Engineer: The site on this Loktanella AsnC family transcriptional regulator mixes charged and hydrophobic side chains across helices and loops. How does an antibody Fv cover the greasy parts without leaving buried polar groups unpaired?

The target is: MTTCVFVQIRCTPGTTYDVADAIALREIHSELYSTSGDFDLLMKAYVPTDRDVGHFINESVAGIKGIERTLTTLTFKAF

The starting Fv is: VH: QVQLVESGGGVVQPGGSLRLSCAASGFDFSSYSMHWVRQVPGKGLEWVAIISRDGRVKYYADSVQGRFTISRDNSKKTLFLRMNSLRAEDTAVYYCAKTLEGFVAFEYWGQGTLVTVSS VL: DIQMTQSPSTLSASVGDRVTITCRASQGIIERLAWYQQKPGKAPKLLIYKADNLGSGVPSRFSGSGSGTEFTLTITSLQPEDFATYYCQQYFGGFTFGQGTKVEIK

Analyst: Every structure and outcome here comes from computation, not measurement. Binder residues carry HC or LC for heavy or light chain, unprefixed residues are the target's, and numbering runs sequentially along each chain. The starting Fv has no reliable pose.

Engineer: If HC E101S with HC F103Y were built, would it beat the start?

Analyst: Most likely, yes, and it becomes the incumbent. A pose emerges with HC Y103 against target R26, while HC S101 makes no lasting contact. Shedding a negative charge near an acidic site may help, but neither mutation is tested alone.

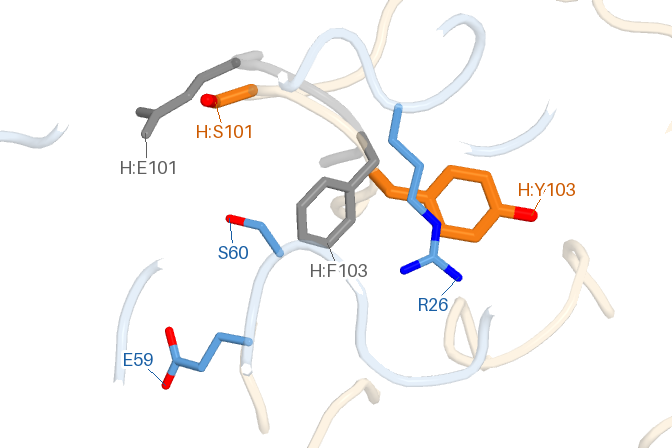
HC F103Y and HC E101S near target R26, E59 and S60, with old side chains gray, new ones orange and target residues blue. Dashes in these pictures mark polar contacts in a single prediction; the description keeps to bonds found in a majority of the models.

Engineer: For HC G102L with HC V104T, what is the direction of any change?

Analyst: Sharply downward for predicted binding. The HC G102 backbone had hydrogen-bonded to E27, and HC V104 had no steady partner. The variant cannot be placed confidently, so contacts leave the cause open.

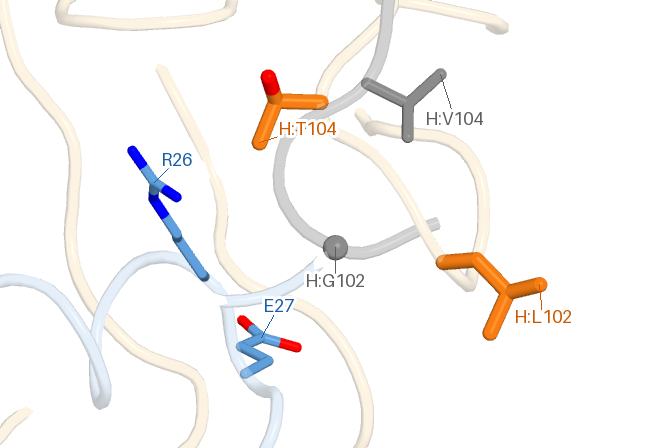
HC G102L and HC V104T with target R26 and E27.

Engineer: Which way does binding move with HC D28T, HC T99N and HC G102L?

Analyst: It is predicted to stay flat, so the incumbent stands. HC N99 hydrogen-bonds to E27, which threonine only grazed. HC L102 trades glycine's bond for packing on I28 and F56, and HC position 28 stays unengaged. LC F92 loses A62, perhaps offsetting the gains.

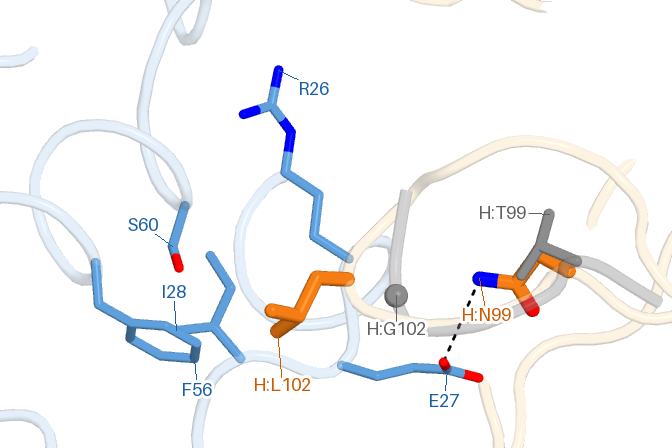
HC G102L and HC T99N with target E27, I28 and F56.

Engineer: Do HC S31T, HC I50L and HC R53G make the binder less effective?

Analyst: Yes, far less in the prediction, with no dependable pose. HC S31 only brushed E27, so disturbing HC I50 against L25, or the HC R53 hydrogen bond to the H29 backbone, seems the likelier cause.

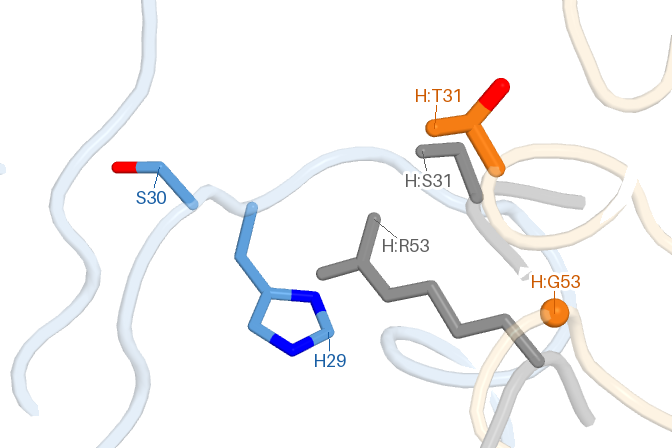
HC R53G and HC S31T overlaid on the earlier pose, with target H29 and S30.

Engineer: Where do HC G102L, HC V104T and LC E31D land relative to the incumbent?

Analyst: Far below it, as modelled. LC E31 had no stable contact, and shortening it leaves the HC pair still without a settled pose.

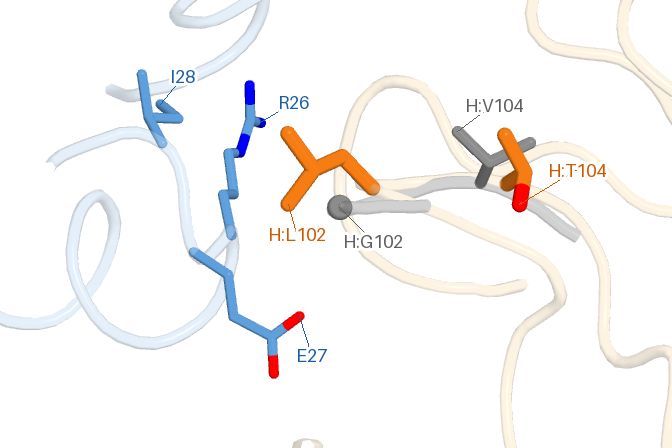
HC G102L and HC V104T with target R26, E27 and I28.

Engineer: Do HC G102L and HC V104T enhance affinity alongside LC G55E?

Analyst: No, predicted affinity is diminished. LC G55 had no steady target partner, and with glutamate there the placement remains uncertain.

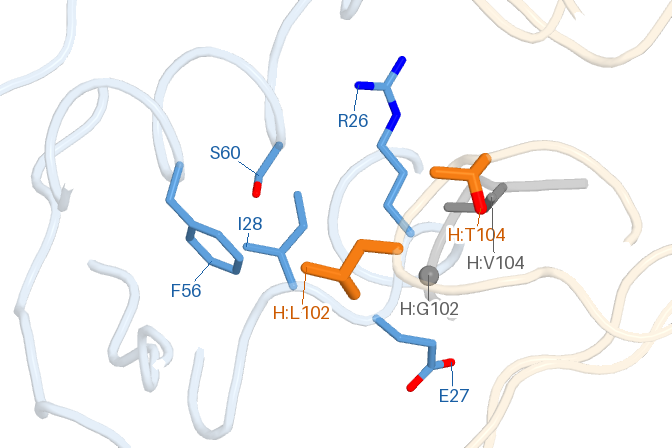
HC G102L and HC V104T with target R26, I28 and F56.

Engineer: Would a variant with HC R53E, LC K50R and LC F92I beat the incumbent?

Analyst: Probably not; it would fall far short, lacking a clear pose. HC R53 bonded to the H29 backbone, LC K50 salt-bridged E59 despite nearby R51, and LC F92 covered A62 and G63. Glutamate cannot donate arginine's hydrogen bond, though any of these mutations could be responsible.

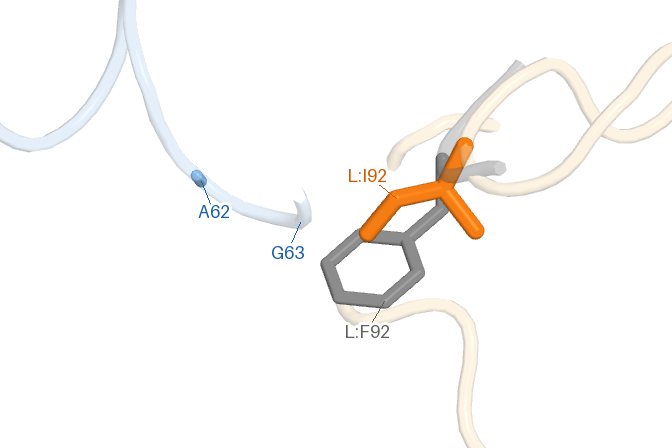
LC F92I overlaid on the earlier pose, with target A62 and G63.

Engineer: What change in binding, if any, follows HC D54A, HC T99N and HC Y103F?

Analyst: A steep predicted decline, and the pose becomes unreliable. HC D54 had no lasting contact, HC T99 grazed E27, and HC Y103 lay against R26. Losing tyrosine's hydroxyl may matter, but this step cannot isolate it.

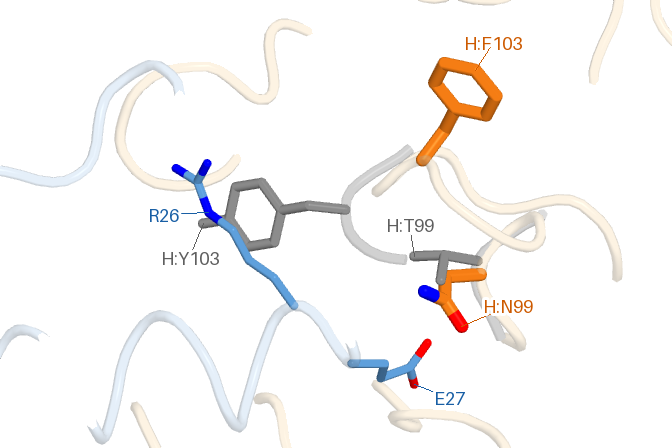
HC Y103F and HC T99N overlaid on the earlier pose, with target R26 and E27.

Engineer: Which direction does binding take with HC S33F, HC V57H and LC F92N?

Analyst: Neither; computed binding holds about level, and the incumbent stays. In a shifted pose, HC F33 swaps serine's hydrogen bonds for packing on A24, E27 and H29. HC H57 gives up valine's packing on D21 and L25, and LC N92 bonds to R26 instead of covering A62 and G63. New hydrogen bonds, including HC H35 to E27, may balance the losses.

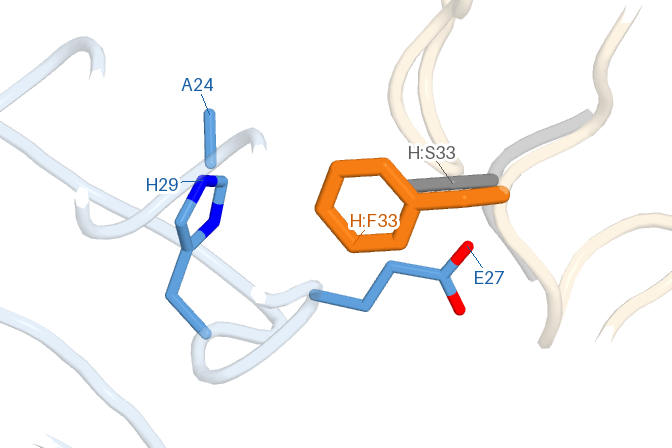
HC S33F with target A24, E27 and H29, the old binder overlaid on the new pose.

Engineer: Is the binder less effective with HC S33K, HC I50S and HC Y103W?

Analyst: Yes, much less by prediction, and no convincing pose remains. HC S33 bonded to E27 and the L25 backbone, HC I50 rested on L25, and HC Y103 on R26. Lysine and tryptophan may fit poorly, while serine offers leucine little hydrophobic surface.

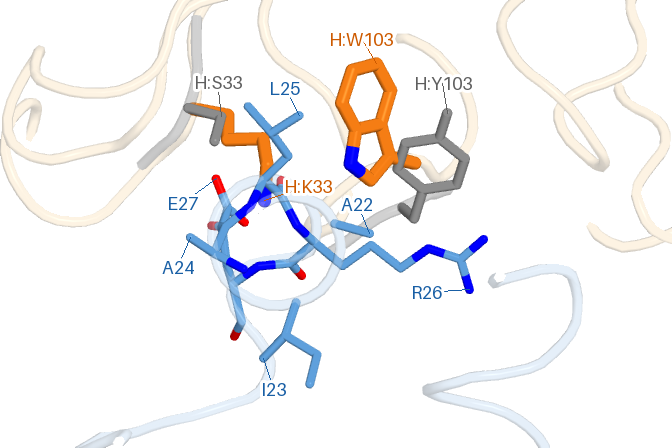
HC S33K and HC Y103W overlaid on the earlier pose, with target L25, R26 and E27.

Engineer: Where does combining HC T99N, HC G102L and HC V104T land?

Analyst: Far above the incumbent in predicted binding, and all three carry forward. Where threonine grazed E27, the HC N99 amide can reach further, and the residue bonds to both E27 and the L25 backbone. HC L102 pairs backbones with R26 and nestles against hydrophobic I28 and F56. HC T104 takes over R26 packing from HC Y103, and HC S101 gains a bond to E27. Without HC T99N, the other two mutations fare badly, yet asparagine brings no net gain in its earlier combinations, suggesting these residues cooperate.

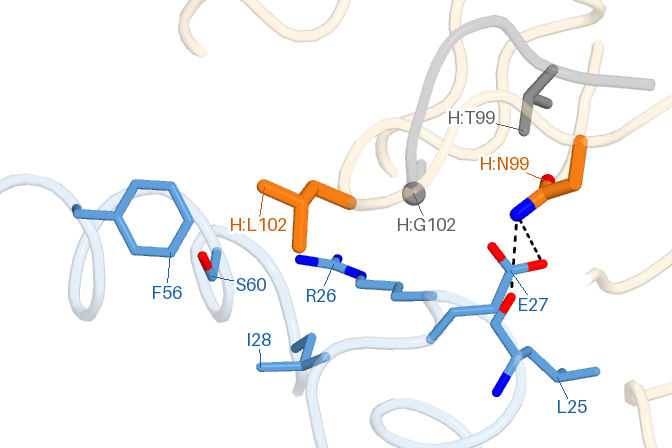
HC G102L and HC T99N with target L25, R26, E27, I28 and F56.

Engineer: Do HC S33D, HC S101D and LC K50L enhance affinity over this incumbent?

Analyst: No, expected affinity is greatly diminished, with no trustworthy pose. Both serines bonded to E27, which aspartates would probably repel, and leucine cannot keep the LC K50 salt bridge to E59.

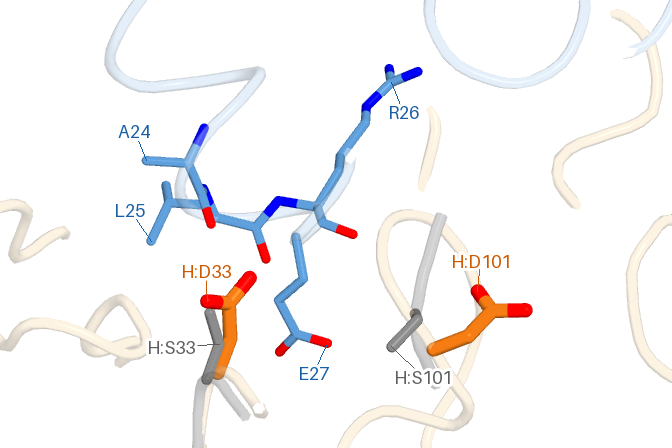
HC S33D and HC S101D overlaid on the earlier pose, with target L25, R26 and E27.

Engineer: If built, would HC I51Y, HC Y59R and HC L102I outdo the incumbent?

Analyst: Probably not; they would trail badly, without a secure pose. HC I51 only skimmed L25, and HC Y59 skimmed D18 and D21. Isoleucine branches nearer the backbone and might spoil leucine's fit against I28 and F56, though the other mutations could also interfere.

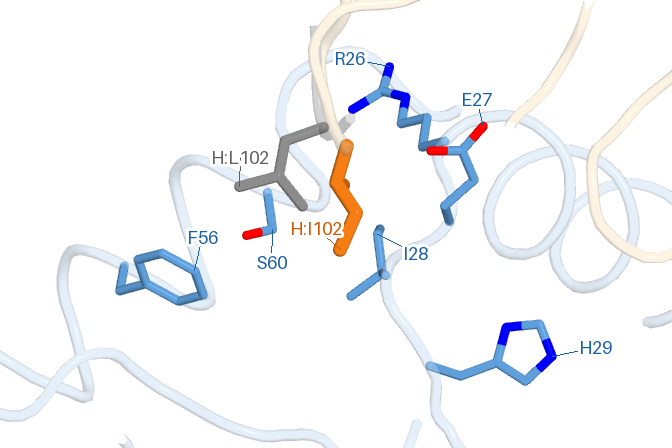
HC L102I overlaid on the earlier pose, with target R26, I28 and F56.

Engineer: For HC L102G with HC T104P, which way does any change go?

Analyst: Modelled binding deteriorates severely, and the pose is indeterminate. Glycine removes the side chain that met I28 and F56, while proline replaces the threonine against R26 and may distort the loop.

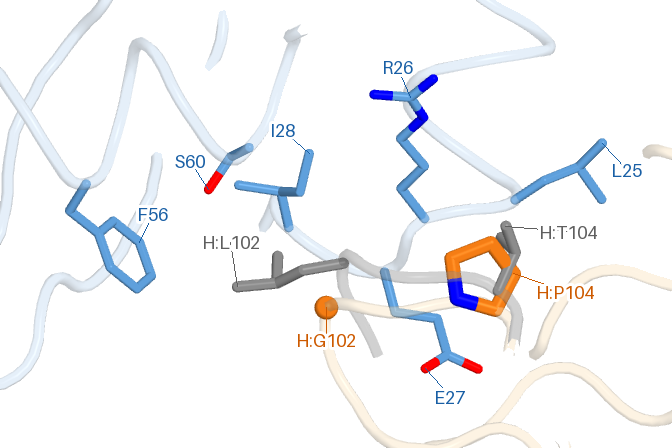
HC L102G and HC T104P with target R26, I28 and F56.

Engineer: How does binding move with HC S101E, HC L102G and LC F95Y?

Analyst: Far downward, by prediction. HC position 101 loses its E27 bond, plausibly through charge repulsion, and HC position 102 loses R26, I28 and F56. HC N99 also releases the L25 backbone. LC position 95 stays unengaged.

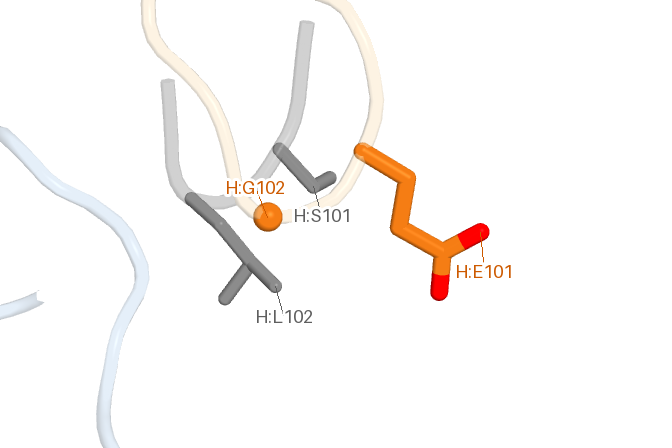
HC L102G and HC S101E, the old binder overlaid on the new pose, with no target residue near enough to draw.

Engineer: Do HC L102P and LC F92M render the binder less effective?

Analyst: Yes, it is predicted to be weaker. The pose shifts, and proline touches R26 and E27 without leucine's backbone bond or hydrophobic partners. LC M92 keeps G63 and adds A62 and a bond to R26, but HC S33 loses hydrogen bonds to L25 and E27.

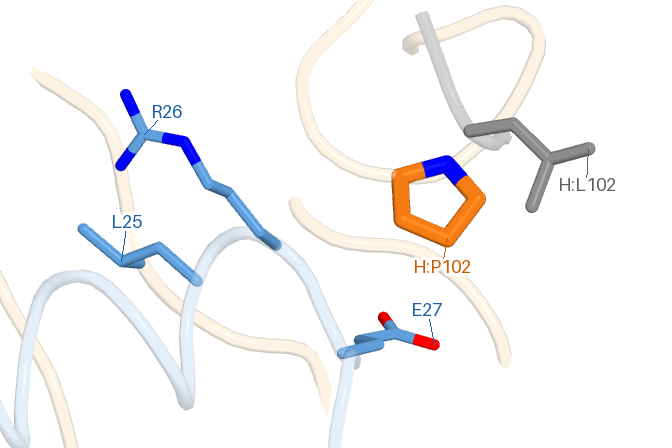
HC L102P with target L25, R26 and E27, the old binder overlaid on the new pose.

Engineer: Does HC Y32G with HC T104A show enhanced affinity?

Analyst: No, computed affinity is much diminished. Glycine scarcely reaches E27, where the ring had packed, and alanine loses R26. HC N99 and HC S101 also lose hydrogen bonds, suggesting that the surrounding packing supports them.

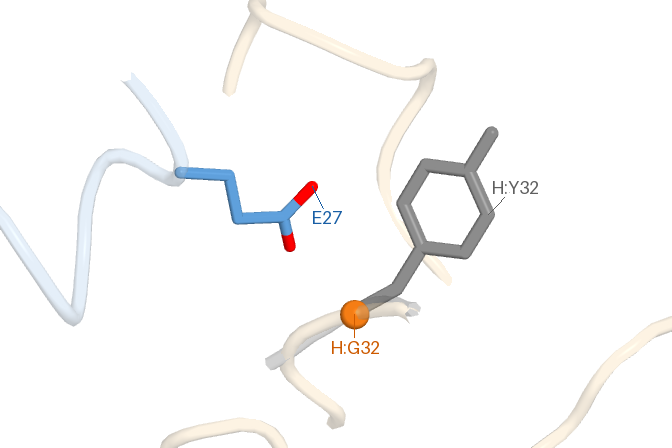
HC Y32G with target E27.

Engineer: Which design is best overall?

Analyst: The one carrying HC T99N, HC E101S, HC G102L, HC F103Y and HC V104T, all in CDR-H3. It has a confident modelled interface and is predicted to bind far better than the start.

Its sequence is: VH: QVQLVESGGGVVQPGGSLRLSCAASGFDFSSYSMHWVRQVPGKGLEWVAIISRDGRVKYYADSVQGRFTISRDNSKKTLFLRMNSLRAEDTAVYYCAKNLSLYTAFEYWGQGTLVTVSS VL: DIQMTQSPSTLSASVGDRVTITCRASQGIIERLAWYQQKPGKAPKLLIYKADNLGSGVPSRFSGSGSGTEFTLTITSLQPEDFATYYCQQYFGGFTFGQGTKVEIK

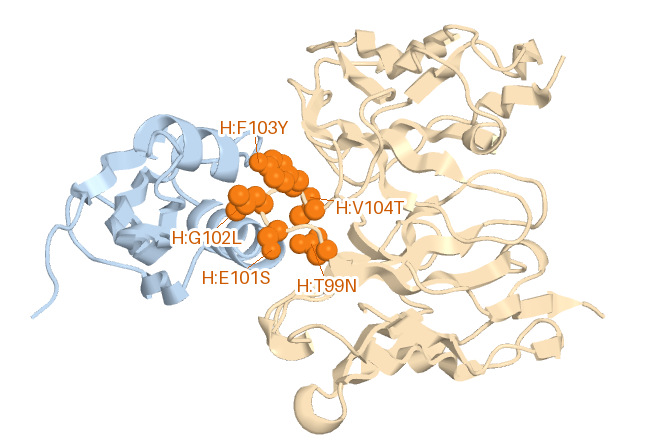
The final complex, with the target pale blue, the binder pale orange and side chains that differ from the start as orange spheres.

Engineer: What does this target want from a binder?

Analyst: The predictions favor neutral hydrogen-bond donors around target E27, namely HC S33, HC N99 and HC S101, flanked by aromatic HC Y32. They favor HC L102 against I28 and F56 and HC T104 against R26, provided HC N99 accompanies them. Around that core, hydrophobic HC I50 and HC V57 cover L25, HC R53 bonds to H29, and HC Y103 and positive LC K50 meet E59.

Mutations come in groups, so individual blame is tentative, but the predictions argue against acids near E27, stripping side chains from HC Y32 or HC R53, and replacing HC L102 with glycine, proline or isoleucine. They favor treating CDR-H3 as a unit, since a pair that fails alone can succeed with a suitable neighbor.